Designing a minibinder against a polyketide cyclase / dehydrase family protein

The target is a protein of the polyketide cyclase / dehydrase and lipid transport family from the Bacteroidota/Chlorobiota group, possibly a single domain of a longer chain.

Target sequence: MKKIETQVVIESDISTVWNLLTDFEKHPDWNPFITSIQGEKAAGKFLSVSIKPPEGKGMTFKPVVLKFEPNKEFRWKGKLGIQGIFDGEHYFILEEVDNNQTKFIHGEKFSGILVYLMGNVLEKTKIGFELMNEALKKQSESLKTASVT

The site spans three stretches of the target: E55 to M59, mostly loop; the loop from L80 to F86; and I113 to K124, part loop and part helix.

The starting binder, 69 residues long: MSLKELAKKAARLAIELVDDVKGTVEEIAQTILNVFYIFVDPDSEEAEEYEVRKLLERLIERLERKRAQ

Predicted structure:
Amino acid sequence: MKKIETQVVIESDISTVWNLLTDFEKHPDWNPFITSIQGEKAAGKFLSVSIKPPEGKGMTFKPVVLKFEPNKEFRWKGKLGIQGIFDGEHYFILEEVDNNQTKFIHGEKFSGILVYLMGNVLEKTKIGFELMNEALKKQSESLKTASVT
Amino acid sequence: MSLKELAKKAARLAIELVDDVKGTVEEIAQTILNVFYIFVDPDSEEAEEYEVRKLLERLIERLERKRAQ
């Protein structure tokens, strides 16, 4: 099993970050990596998720939600086609740093033959995570500024 | 050799080397192709085929080395 984990500190409160992360209808408006996400927000339910890595076509898959804990953790597990080729457990974790700072942790655990033999494929995925992290940061911080005025 | 035939070659090697892969050669070959298509965004069909072929040839090379061990 291989793991990618990225993080960013967002200058916004945890509920603002969580609400933007989990407002599925708005993901196409701000998220350069998850271009569409739909489904029920509860453990055991299936989602429909479209991803687009940088310089990639992307695809749509149907993961199962493992955890949906408000202001804390959103996690799913999925596979691309036949199990054992390219499987992943994707997670988002929020941690309060202080009243107006949230640590956003974004990672995935990978398994399957392509993961073990084709390590270069994972680098595009990591860059995609980092692009999403920065976009979430900018959008969350923009919402905070807009509400003050 | 077509991309489909290269993918089938990779699938046959994967079945031989990995105990928990289940499916037909055709299903596994298509899965491998689908994953590689996620990670290319070429300007034309010819460029797409070239990039996916490179990934398939690299995968086959690594599988063949693993078999030789």

All structures and binding outcomes here are computed, not measured. Each mutant is made from the best design so far, the incumbent, and compared with it. Mutations always refer to the binder, which at the outset has no reliable modelled position on the target.

1. What happens when F39K puts a charge in the binder's second helix? Prediction: the mutant scores below the incumbent. Lysine replaces an aromatic ring with a flexible, charged chain, but neither design docks convincingly, so no contact explains the drop.

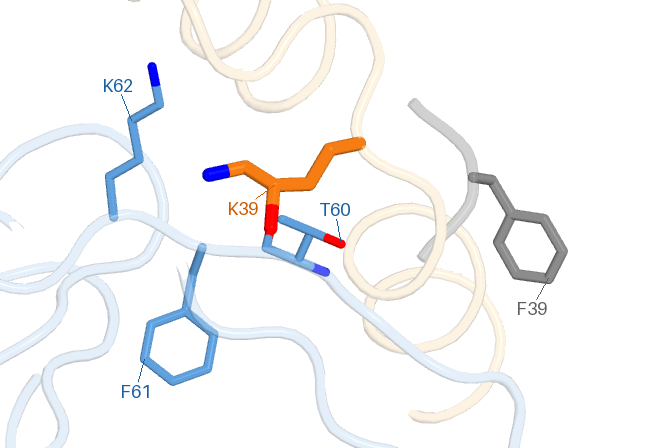
F39K near target T60, F61 and K62, with the old side chain gray, the new one orange and target residues blue. Here and below, any dashes link polar atoms that lie close in one sampled model; the text counts only contacts that most of the models share.

2. Does D41S + R58F, removing charges from a loop and the third helix, make a difference? Prediction: binding is essentially unchanged. The binder's placement remains uncertain, and the starting design stays.

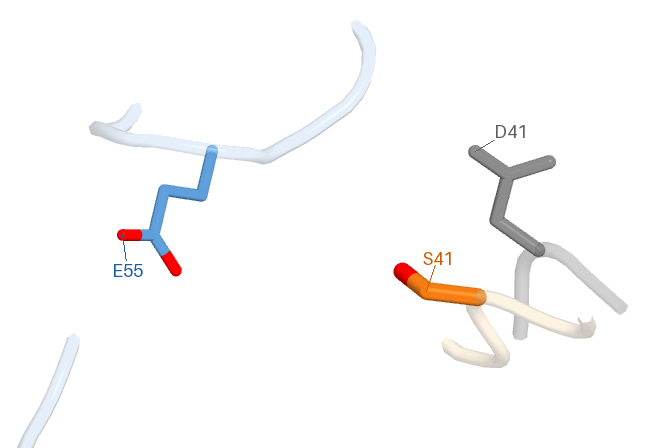
D41S with target E55.

3. How does L59R, in the third helix, fare? Prediction: the calculation disfavors it. Arginine is a poor substitute wherever leucine is buried, though without a trustworthy pose that explanation is a guess.

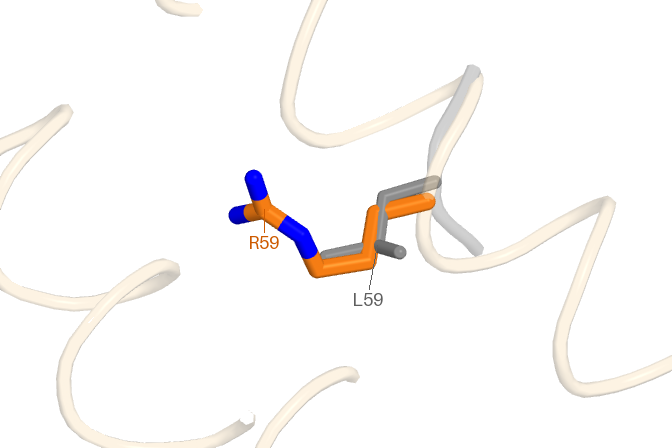
L59R, with no target residue close enough to draw.

4. What about V18A + F39R + E48G, spread over a loop and two helices? Prediction: the mutant binds worse. It shrinks a valine, charges position 39 and puts helix-weakening glycine in the third helix. These effects cannot be separated, and the pose is still unresolved.

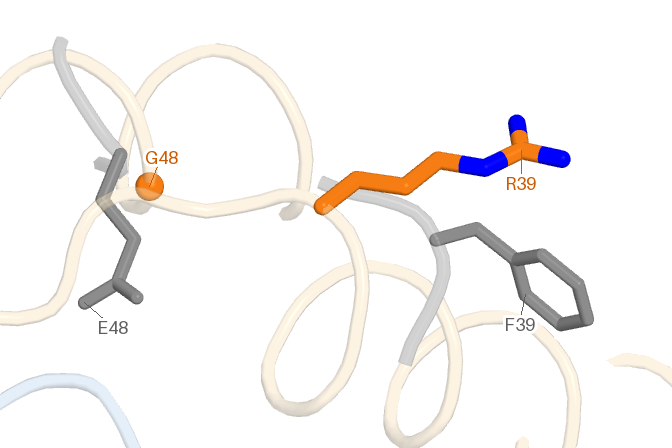
F39R and E48G, with no target residue close enough to draw.

5. And F39R alone? Prediction: binding is reduced. There are again no dependable contacts to read, but lysine and arginine have now each lost to phenylalanine, suggesting that position 39 dislikes positive charge.

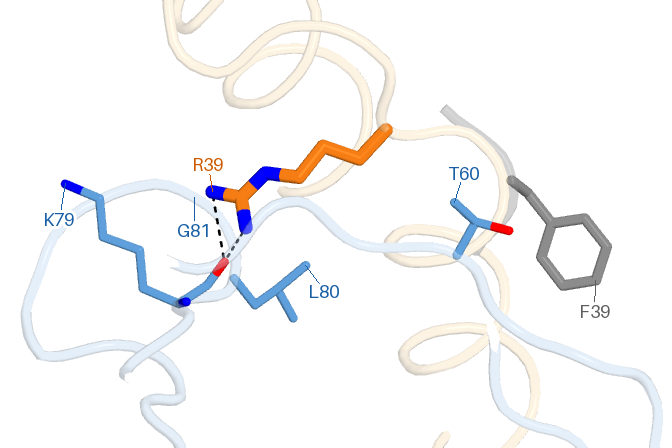
F39R near target T60, K79, L80 and G81.

6. What does I32T + Y37F do in the second helix? Prediction: the pair scores below the incumbent. One position gains a hydroxyl and the other loses one; with neither design reliably placed, the cause stays open.

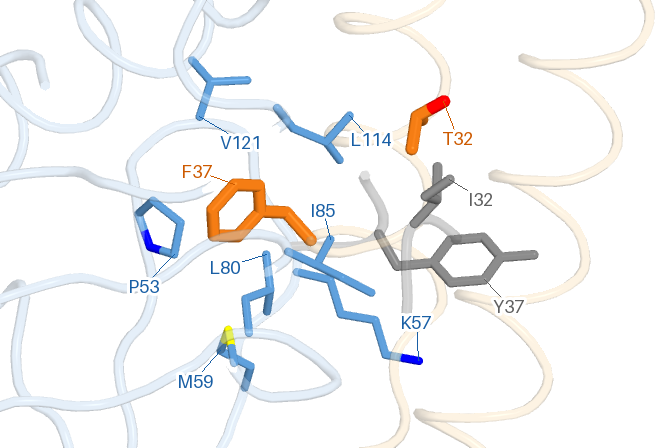
I32T and Y37F amid target K57, M59, L80, I85 and L114.

7. Does T31S, removing just a methyl group from the second helix, matter? Prediction: binding is improved, and a credible pose appears. S31 hydrogen-bonds to the backbone of target I82 and rests against target I82 and I85. Serine may fit closer to this loop than branched threonine can. T31S joins the incumbent.

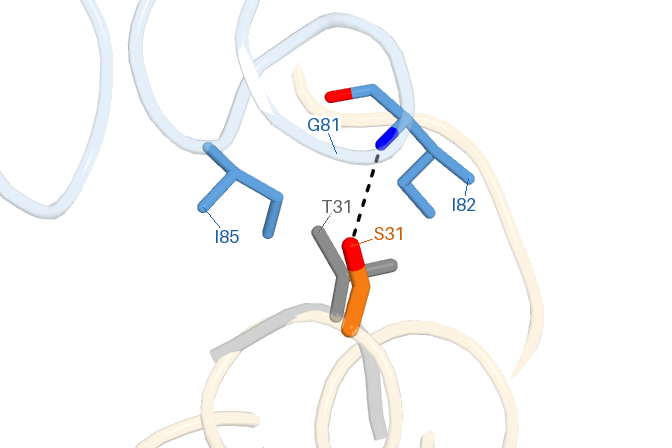
T31S beside target G81, I82 and I85.

8. How does S31A + V35I + R62Y compare? Prediction: it scores about level with the incumbent. A31 still touches target I82 but loses the hydrogen bond, while I35 adds target I85 to valine's contacts with target L80 and L114. In the third helix, Y62 only grazes target Y116, whose backbone R62 had hydrogen-bonded. Elsewhere, binder F39 gains target M59 and M118 and the Y37 backbone bonds to target K57, while binder V21 and L59 leave target I113. Gains and losses may cancel, and nothing is kept.

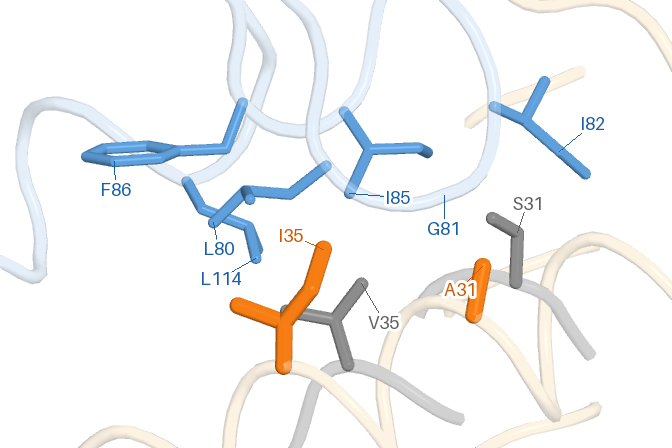
S31A and V35I among target L80, I82, I85 and L114.

9. What follows from R58H in the third helix? Prediction: binding is about the same. Histidine lies against target L117 as arginine did, so this contact apparently does not need arginine's length. R58 stays.

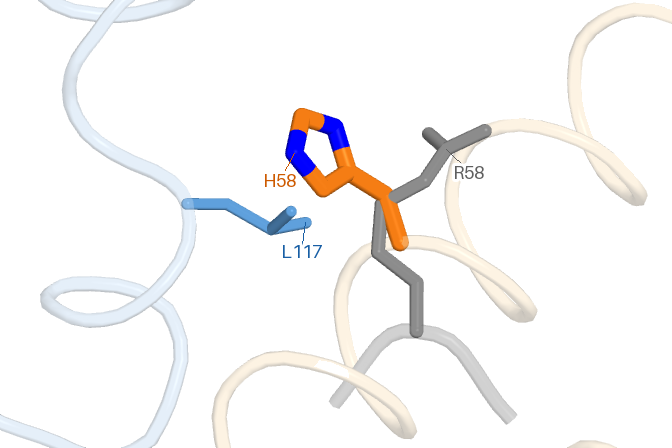
R58H with target L117.

10. What if R62M makes a nearby side chain nonpolar? Prediction: the mutant binds more tightly. This is surprising, because the hydrogen bond to target Y116 disappears and methionine only brushes target I113, Y116 and L117. Binder F39 gains target M59 and M118, while binder V21 and L59 lose target I113. A similar shift brought no benefit in mutant 8, so contacts alone do not settle the reason; a flexible, uncharged chain may suit this greasy patch. R62M is carried forward.

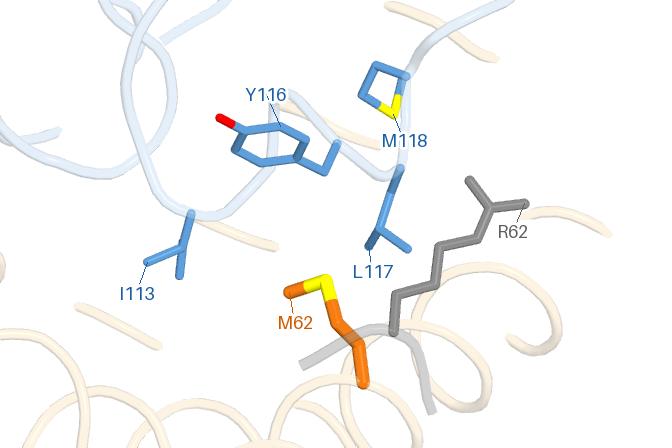
R62M near target I113, Y116, L117 and M118.

11. How does I38Y + V40A + R58E do, altering the end of the second helix, the next loop and the third helix? Prediction: it binds far worse. Where I38 lightly touched target K57 and M59, tyrosine lies against target G58 and M59 and hydrogen-bonds to the backbone from K57 to M59. Positions 40 and 58 keep their faint contacts with target K57 and L117, respectively. The contacts do not explain the loss: extra hydrogen bonds need not mean a better design.

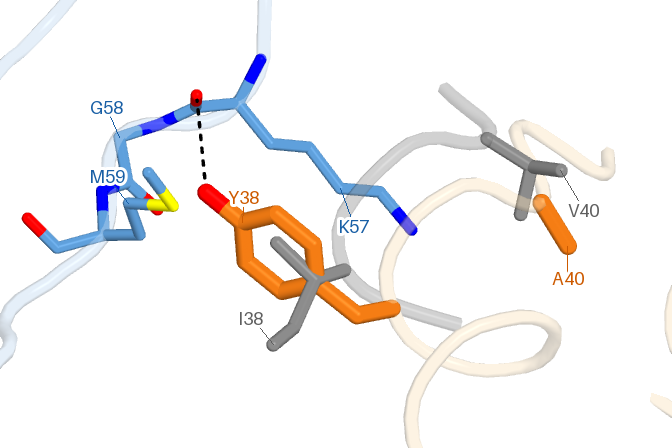
I38Y and V40A beside target K57, G58 and M59.

12. What comes of F39L + V52I + E61K? Prediction: the calculation favors it. L39 gives up target M59 but keeps the ring's other hydrophobic partners, target L80, F86, M118 and V121. In the third helix, L55, R58 and L59 now settle against target M118, L117 and I113, respectively. A smaller residue at 39 may let that helix approach. Positions 52 and 61 make no lasting target contact before or after, but could act indirectly, so credit stays with the group. All three are kept.

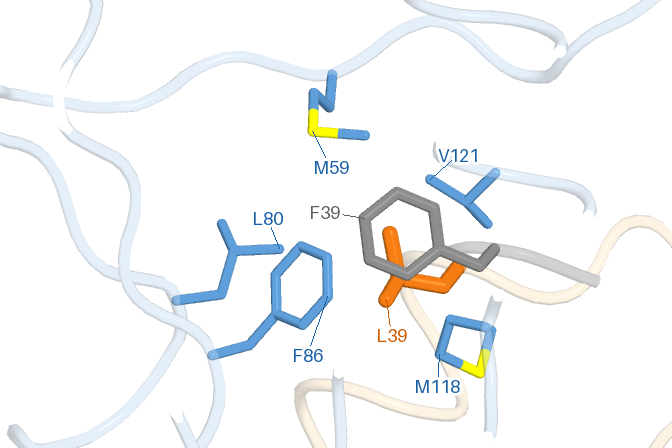
F39L among target M59, L80, F86, M118 and V121.

13. What is the effect of I38K + V40I? Prediction: binding is greatly reduced, and the pose becomes unreliable. In the incumbent, I38 lies against target M59 and the V40 backbone hydrogen-bonds to target K57. A new lysine near K57 could be repelled, or the bulkier residue at 40 could disturb the loop.

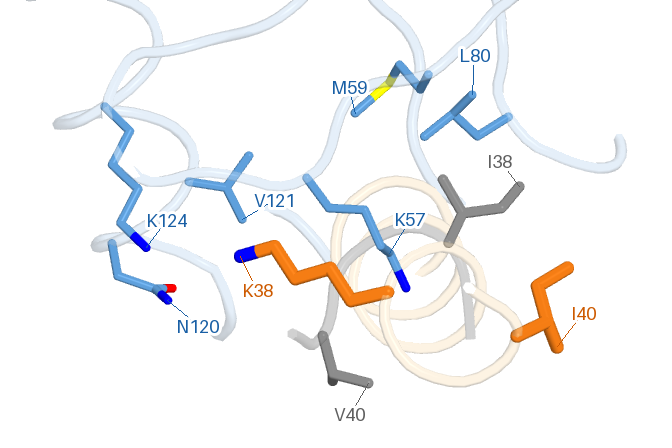
I38K and V40I near target K57, M59, V121 and K124.

14. Does V35T, putting a hydroxyl in the second helix, change anything? Prediction: the mutant scores about the same. Threonine, shaped much like valine, keeps target L80, I85 and L114 as neighbors and adds a hydrogen bond to the L80 backbone. That bond may just repay the cost of burying a polar group. The incumbent stands.

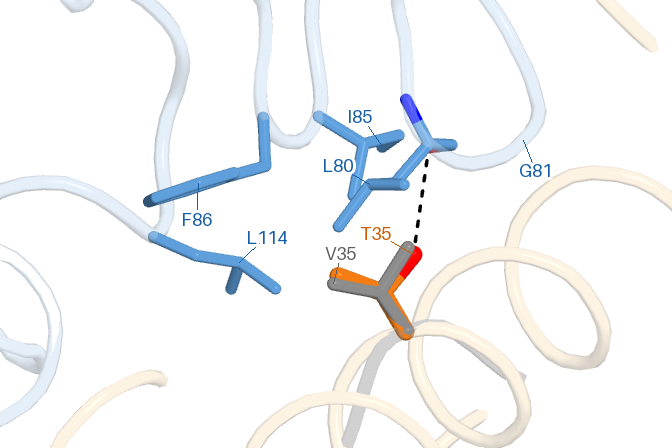
V35T among target L80, I85 and L114.

15. And V35T + F36L, which also changes the next residue? Prediction: this mutant binds better. T35 makes the same contacts as in mutant 14, while L36 keeps target L114 and loses phenylalanine's contact with target M118. Since V35T alone was neutral, F36L makes the difference, at least alongside threonine; perhaps leucine fits with less crowding. Both are carried forward.

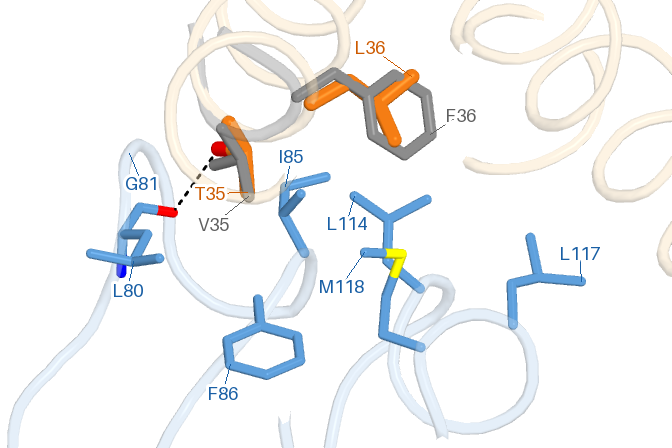
V35T and F36L near target L80, I85, L114 and M118.

16. Where does V18A + E27M + I32W lead? Prediction: it scores far below the incumbent, with no dependable pose. Beforehand, binder V18 meets target I113 from a loop, while in the second helix E27 skims target I82 and I32 nestles against target I85 and I113. Tryptophan may overfill that space, or alanine may leave a gap; no single mutation can be blamed.

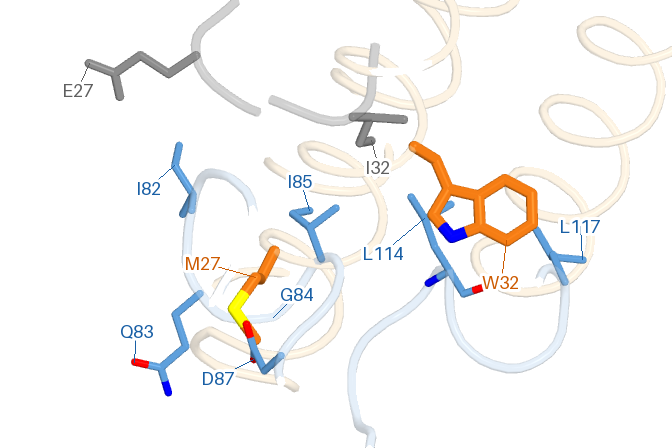
E27M and I32W near target I82, Q83, I85 and L114.

17. What does T35I do in the second helix? Prediction: the mutant binds much more weakly. Isoleucine keeps target L80, I85 and L114 and adds target F86, but loses the hydrogen bond to the L80 backbone. Binder I28 leaves target I82, although binder V21 gains target I85 and binder E48 forms a salt bridge with target K57. Valine did about as well without that hydrogen bond in mutant 14, so extra bulk may be the problem. Isoleucine was tolerated within mutant 8, so any such limit seems to depend on its surroundings. T35 stays.

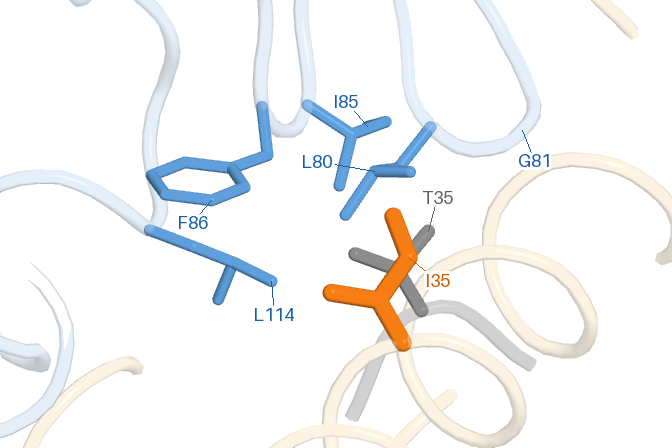
T35I among target L80, I85, F86 and L114.

The best design overall is mutant 15, carrying T31S + V35T + F36L + F39L + V52I + E61K + R62M. It is predicted to bind far better than the start, with a confidently modelled interface.

Final sequence: MSLKELAKKAARLAIELVDDVKGTVEEIAQSILNTLYILVDPDSEEAEEYEIRKLLERLIKMLERKRAQ

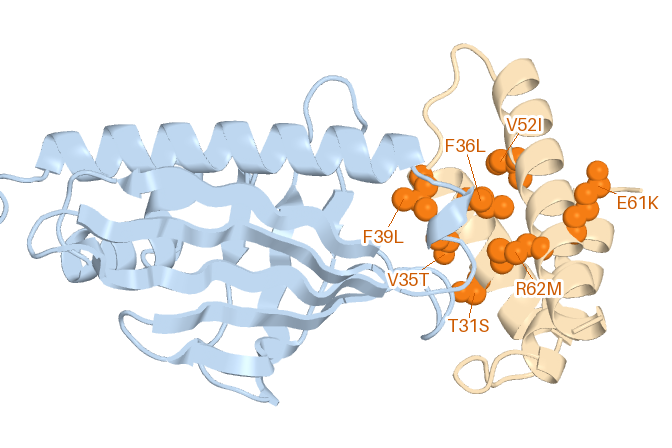
The final complex, target pale blue and binder pale orange, with side chains that differ from the start as orange spheres.

For this target, the predictions favor a mostly hydrophobic face of modestly sized side chains. The binder's second helix carries much of it: I28 and I32 meet target I82 and I85, L36 meets target L114, and L39 sits among target L80, F86, M118 and V121. Small hydroxyl residues at 31 and 35 reach the backbone of target I82 and L80, though neither bond is shown to be essential. The binder's backbone at 37, 38 and 40 holds target K57, with I38 against target M59. Binder V18, L55, R58, L59 and M62 cover the patch around target I113, L117 and M118, with methionine favored over arginine at 62.

The calculations argue against positive charge at binder positions 39 and 59, both tested before a pose emerged, and against isoleucine at 35 in the final setting. Replacing I32, or I38 and V40, also calls for caution, though these changes were only tried in combinations. Throughout, the predictions seem to reward fit more than added contacts.